Fitting a minibinder to a strand edge and a helix

An exposed strand edge offers backbone groups that need precisely placed hydrogen-bond partners, while a helix face offers side chains that need a complementary shape. This site, on a DUF1659 domain-containing protein from Planococcaceae, asked a 91-residue minibinder to satisfy both at once. All structures and changes in binding described here were computed, and none was confirmed by measurement.

Target sequence: MAVIEFNDAILRLTLDDGLDANGKPKKKVKAYRNASDTATPEGMSQSAQVLAGFGTKPLISVEKQTTHNIYA

Starting binder: SSSDEEEIEKIIEEIEELDPGYSKALAELAQSDEDEESEEFEADFPIVAYTQHAKTVSKYRRGKLTVKEAKKKLKAIRTAYYNLLGLPRPN

Here is the predicted structure of the unmutated complex.
Amino acid sequence: MAVIEFNDAILRLTLDDGLDANGKPKKKVKAYRNASDTATPEGMSQSAQVLAGFGTKPLISVEKQTTHNIYA
Amino acid sequence: SSSDEEEIEKIIEEIEELDPGYSKALAELAQSDEDEESEEFEADFPIVAYTQHAKTVSKYRRGKLTVKEAKKKLKAIRTAYYNLLGLPRPN
Repeated sequence: MAVIEFNDAILRLTLDDGLDANGKPKKKVKAYRNASDTATPEGMSQSAQVLAGFGTKPLISVEKQTTHNIYA
Repeated sequence: SSSDEEEIEKIIEEIEELDPGYSKALAELAQSDEDEESEEFEADFPIVAYTQHAKTVSKYRRGKLTVKEAKKKLKAIRTAYYNLLGLPRPN
């Protein structure tokens, strides 16, 4: 019988990184592992603002990615 | 009295007592520091938070941040730490 188990919640920030050498829009993704599965949407949003504030690039979007282990 | 300075010292002590991985965060700082060339970056959130805490404390103790700046940064880092780890928030 297969079992599925929560593994990790990852907070993914997409940041505006200006333009590349060819003038094309450039983005940077910063992913932060080990967020709690009990983190609230409000808490994640507030934390994303803090994390983005460690750098200078404008924050475009925030995503929560969850991973799960599957055991046979 | 200087309540802001007292509050800063309380925040410093609170975070350093809460996460015994403080020395590990300092060791990993050299690995992930200033790597902005990649379009993708991945880090362990508790380590990042602890690293930023340590950097902010260092700047504050060396006089590179005002009391108000240090208080704001340390409170923000503490809030992000509790929010993402699902811990009870201090008031």

At the start, the binder's first strand paired with target Val29, Ala31 and Arg33, while its third and fourth helices met the target helix bearing Ser47, Val50, Leu51 and Phe54. Each trial was compared with the reference, meaning the best design so far. Below, residues belong to the binder unless marked as the target's.

Trial 1 combined E39K, E42Y and I77L. Glu39 had paired its backbone with target Val29, Glu42 had touched target Ala31 and formed a salt bridge with target Arg33, and Ile77 had rested on target Phe54. By the model's reckoning, the variant was a far weaker binder. No reliable pose emerged. Removing acids beside a lysine- and arginine-rich strand may have hurt, but no swap could be blamed individually.

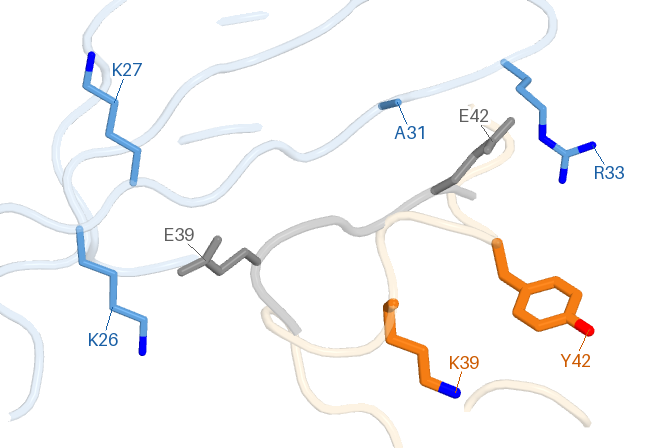
E42Y and E39K, laid onto the earlier pose near target Lys26, Lys27, Ala31 and Arg33, with old side chains gray, new ones orange and target residues blue. Only one of the repeated predictions is pictured each time, with dashes for its possible hydrogen bonds; the description keeps to bonds found in a majority of the models.

Trial 2 made A43G, where alanine's backbone had hydrogen-bonded to target Ala31 and Arg33. The swap was a predicted loss for binding, and the complex could not be modelled with confidence. Glycine can make the same bonds, but its flexibility may have loosened the strand in this sequence.

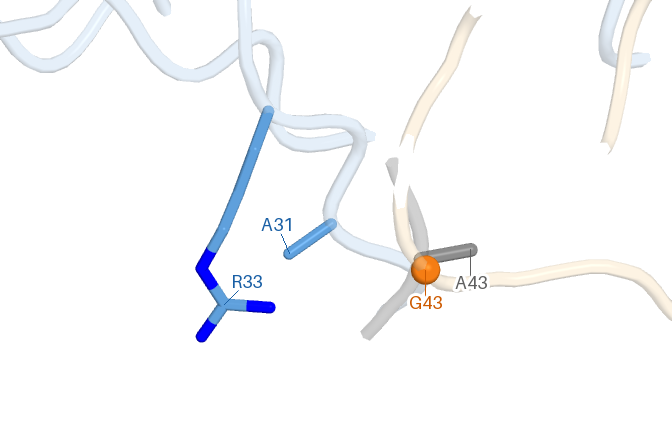
A43G beside target Ala31 and Arg33.

Trial 3 tried Q52R, replacing a glutamine that lay against target Phe54. Interaction with the target was predicted to be essentially unaffected. Arginine kept that contact, plausibly through its long aliphatic stem, although Glu39 and Phe41 lost their backbone bonds to target Val29.

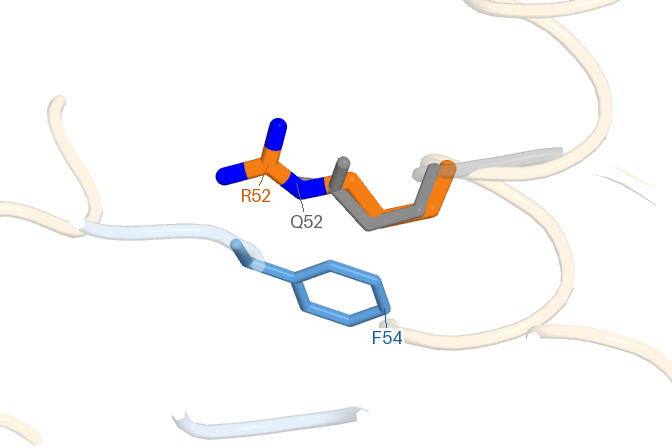
Q52R beside target Phe54.

Trial 4 combined Q31K, A43G and P46K. Gln31 had made no lasting target contact, Ala43 had paired with the target strand, and Pro46 had grazed target Arg33 and Asn34. The set was likely an improvement and became the reference. Gly43 kept the pairing, and neither lysine engaged the target steadily. Asp44 and Phe45 settled against target Asn34 and Glu42 bonded to target Ala31, while backbone bonds to target Lys28 and Val29 disappeared. Since A43G alone had fared worse, its companions presumably made the difference, perhaps by changing the binder's local conformation.

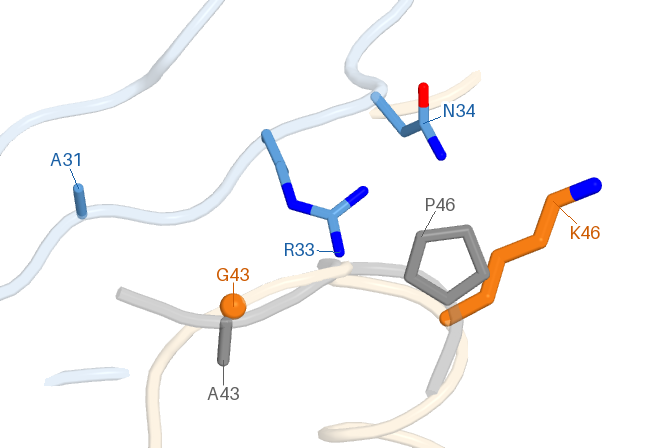
A43G and P46K near target Ala31, Arg33 and Asn34.

Trial 5 paired I77W with N83L. Ile77 had contacted target Phe54, while Asn83 had touched target Gly43 and hydrogen-bonded to target Gln46. The variant was computed to bind far more weakly and had no dependable pose. Tryptophan may have been too bulky, and leucine cannot replace an amide's hydrogen bond; either could have contributed.

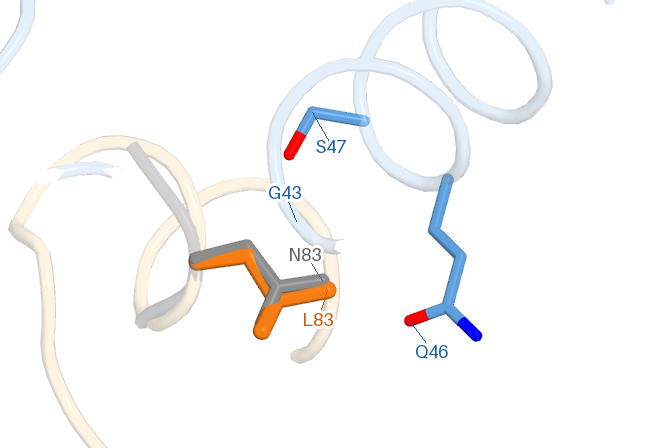
N83L near target Gly43, Gln46 and Ser47.

Trial 6 made F45M. Phe45 had packed against target Asn34 and Ala35, with its backbone bonded to target Arg33. This single swap was a large predicted loss, leaving the binder's placement uncertain. A flexible methionine probably could not stand in for a rigid ring at the junction of strand and helix.

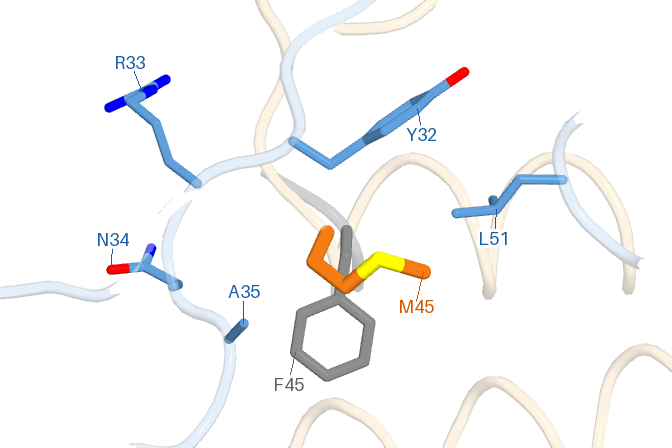
F45M among target Tyr32, Arg33, Asn34, Ala35 and Leu51.

Trial 7 combined A76M, at an alanine touching target Val50, with T79N, at a threonine brushing target Gln46. Modelled interaction was about unchanged, so the reference stayed. Met76 still met target Val50, and Asn79 made no steady contact. Both positions appeared tolerant.

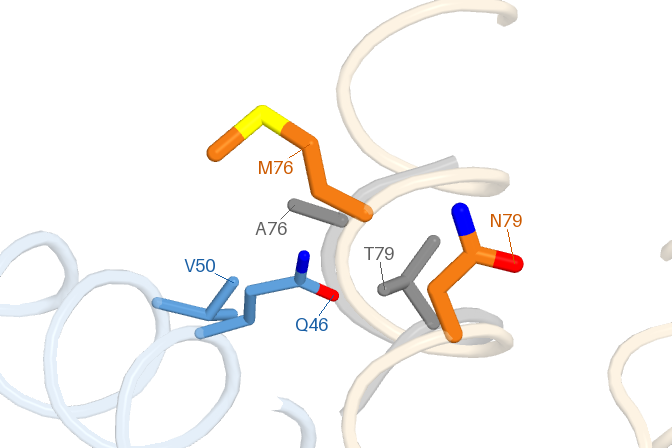
A76M and T79N near target Gln46 and Val50.

Trial 8 joined D19L with Q52R. Asp19 had no stable target contact, and Gln52 had leaned on target Phe54. The pair was likely a setback. Arg52 retained its contact and Leu84 reached target Leu11, but Glu42 lost its bond to target Ala31. Leu19 stayed out of the interface. Given Q52R's earlier neutrality, suspicion fell on D19L, perhaps acting through the binder's own fold.

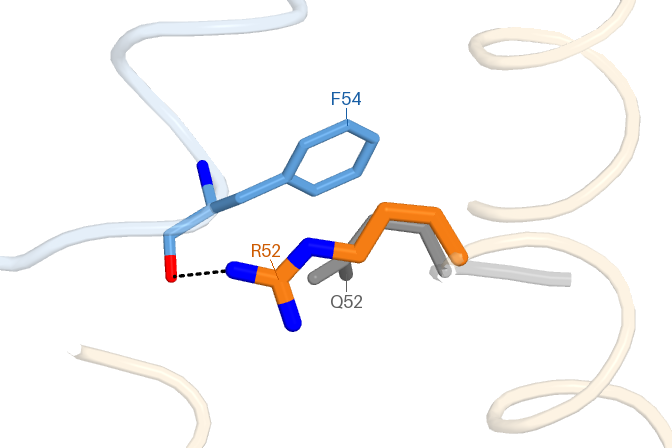
Q52R next to target Phe54.

Trial 9 combined T79N and A80L. Thr79 had only skimmed target Gln46, while Ala80 had touched target Ser47 and Val50 and bonded to that serine through its backbone. The model judged the variant a stronger binder, and it became the reference. Leu80 gave up the hydrogen bond but extended its packing to target Leu51 and Phe54. Asn79 held no contact, and Glu42 and Leu85 lost bonds to target Ala31 and Ser36, respectively. Fuller burial of the hydrophobic patch was the likeliest explanation, although A80L was not tested alone.

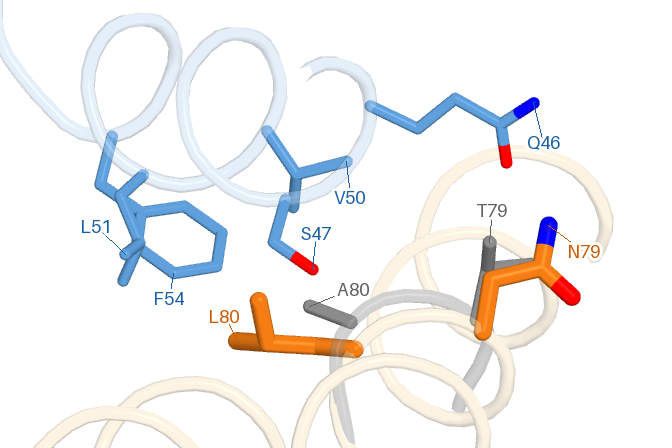
A80L and T79N along target Gln46, Ser47, Val50, Leu51 and Phe54.

Trial 10 made E40Q, F41R and Q52R. Glu40 had formed a salt bridge with target Arg12 and touched target Val29, Phe41 had paired with target Val29 and Ala31, and Gln52 had met target Phe54. The set was predicted to be binding-neutral and was not kept. Gln40 now bonded to target Lys30 and Leu51 and touched target Phe54, Arg41 merely grazed target Tyr32, and Arg52 added a bond to the target Phe54 backbone. New contacts apparently offset the lost pairing.

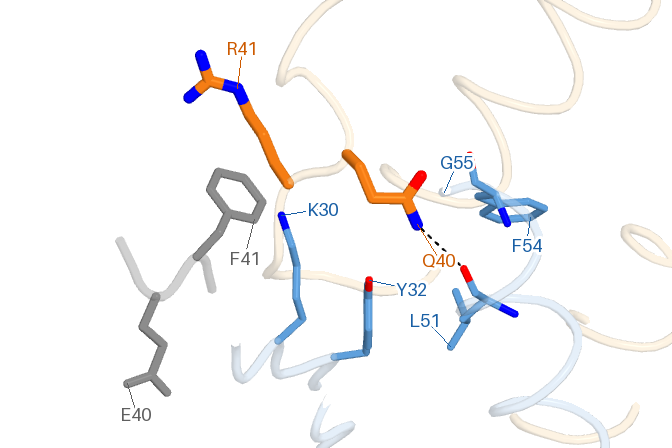
E40Q and F41R, with the old binder laid onto the new pose, near target Lys30, Tyr32, Leu51 and Phe54.

Trial 11 combined E39M, E40H and L80V. Glu39's backbone had bonded to target Lys28, Glu40 had engaged target Arg12 and Val29, and Leu80 had spanned the target helix patch. Predicted interaction was largely unaffected, and the reference stood. Met39 and His40 made little contact. Val80 reached only target Ser47 and Val50, while Leu84 picked up target Leu11, which may have compensated.

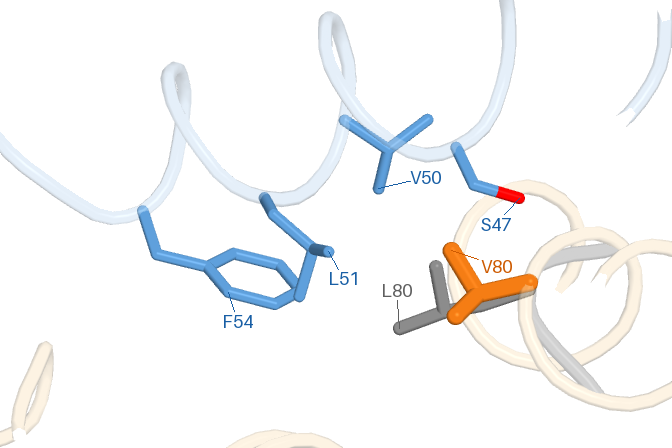
L80V facing target Ser47, Val50, Leu51 and Phe54.

Trial 12 paired E40K with F45Y. Glu40 had salt-bridged target Arg12, and Phe45 had nestled against target Asn34 and Ala35. The pair was likely a major setback. Lys40 had no steady partner, while Tyr45 kept its backbone bond to target Arg33 but packed on target Leu51 instead. Glu40 had been replaced before without evident cost, which pointed toward the added hydroxyl, though reversing a charge could also have hurt.

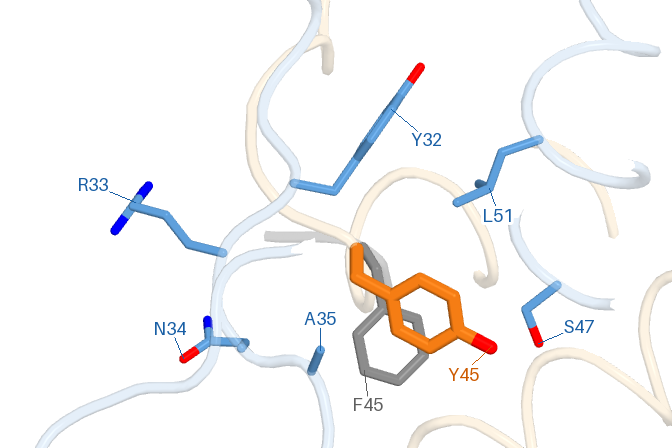
F45Y among target Tyr32, Arg33, Asn34, Ala35, Ser47 and Leu51.

Trial 13 made E37L, F41V and L80I. Glu37 had barely reached target Lys28, Phe41 had paired with the target strand, and Leu80 had covered the helix patch. The variant was computed to bind about as well as the reference, which stayed. Leu37 and Val41 had no lasting contacts, and Val48 lost target Phe54. Ile80 still covered target Val50, Leu51 and Phe54, suggesting that the patch accepted different aliphatic shapes.

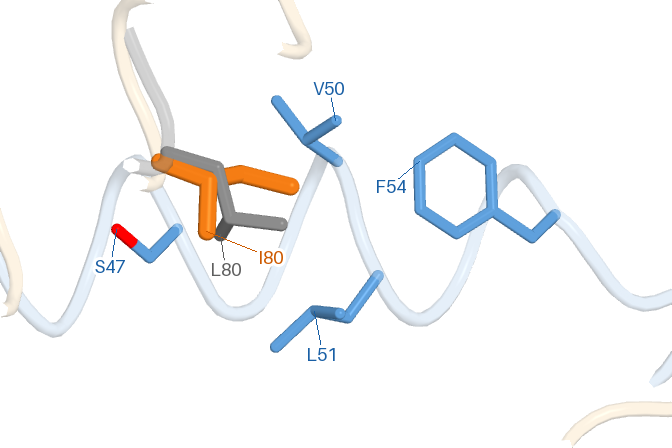
L80I facing target Ser47, Val50, Leu51 and Phe54.

Trial 14 combined V48Y, L84Y and L85Q. Val48 had touched target Tyr32 and Phe54. Leu84 had packed on target Ala35, Met44 and Ser47 and paired with the target Ser36 backbone, while Leu85 had brushed target Ser36 and Thr38. The set was a large predicted loss. Yet Tyr84 added contacts with target Leu11, Tyr32, Arg33 and Asn34, and Gln85 bonded to target Ser36. Tyr48 lost target Phe54, and Phe45 lost target Asn34. The larger rings may have crowded the interface, so a longer contact list need not mean a better fit.

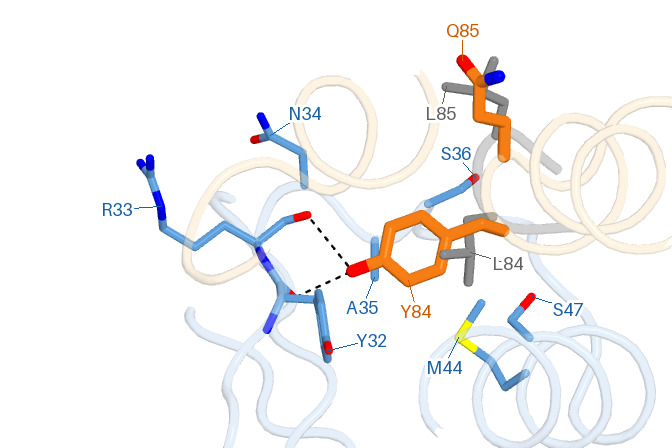
L84Y and L85Q near target Tyr32, Arg33, Asn34, Ala35, Ser36, Met44 and Ser47.

Trial 15 made G43E, where glycine had paired with target Ala31 and Arg33. Under this variant, interaction was predicted to be favoured, and it became the reference. Glu43 made the same backbone bonds, so the contacts did not explain the gain. A less flexible backbone, or negative charge near a basic strand, may have helped.

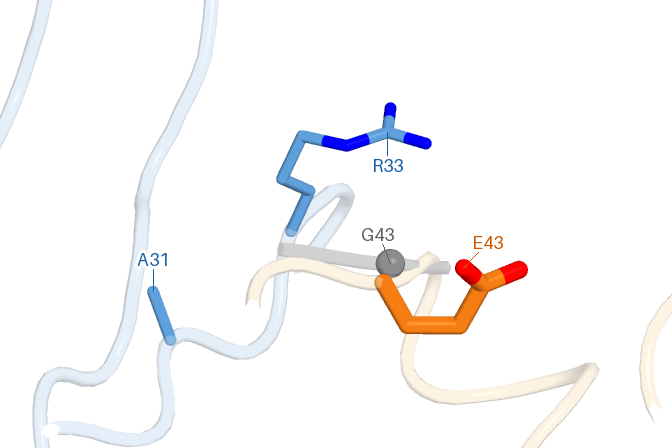
G43E beside target Ala31 and Arg33.

Trial 16 combined E39Y, E42L and L84V. Glu39 had paired with target Val29, Glu42 had salt-bridged target Arg33, and Leu84 had sat against target Ala35, Met44 and Ser47. The set was likely a severe setback, and it yielded no trustworthy pose. Losing the salt bridge or underfilling the leucine's pocket could each have been responsible.

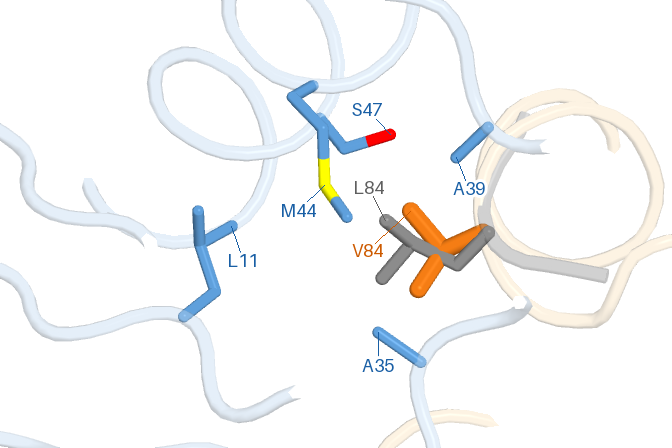
L84V near target Leu11, Ala35, Ala39, Met44 and Ser47.

The best design overall came from trial 15. It differed from the start by Q31K, A43E, P46K, T79N and A80L, had a confidently modelled interface, and was predicted to bind far better.

Final binder: SSSDEEEIEKIIEEIEELDPGYSKALAELAKSDEDEESEEFEEDFKIVAYTQHAKTVSKYRRGKLTVKEAKKKLKAIRNLYYNLLGLPRPN

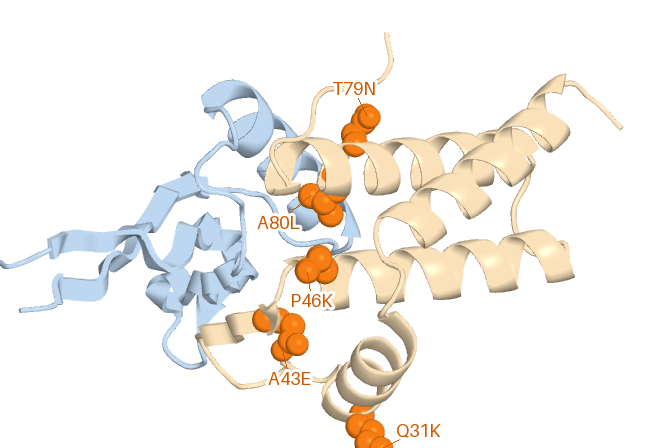
The final complex, with the target pale blue, the binder pale orange and side chains that differ from the start as orange spheres.

The predictions favoured a binder that paired with target Ala31 and Arg33, with glutamate preferred to glycine at position 43 and phenylalanine at 45. On the target helix, they favoured a medium aliphatic side chain at 80: leucine, though valine and isoleucine held level alongside other swaps. Glu42 facing target Arg33, Val48 and Ile77 on target Phe54, Asn83 by target Gln46 and Leu84 against target Met44 all seemed worth keeping, although they were only changed in combination. Positions 40, 41, 52, 76 and 79 allowed more freedom. The changes to avoid, by these predictions, were replacing Phe45, removing the acids at 39 and 42 together, and forcing large aromatic rings into positions 48, 77 or 84.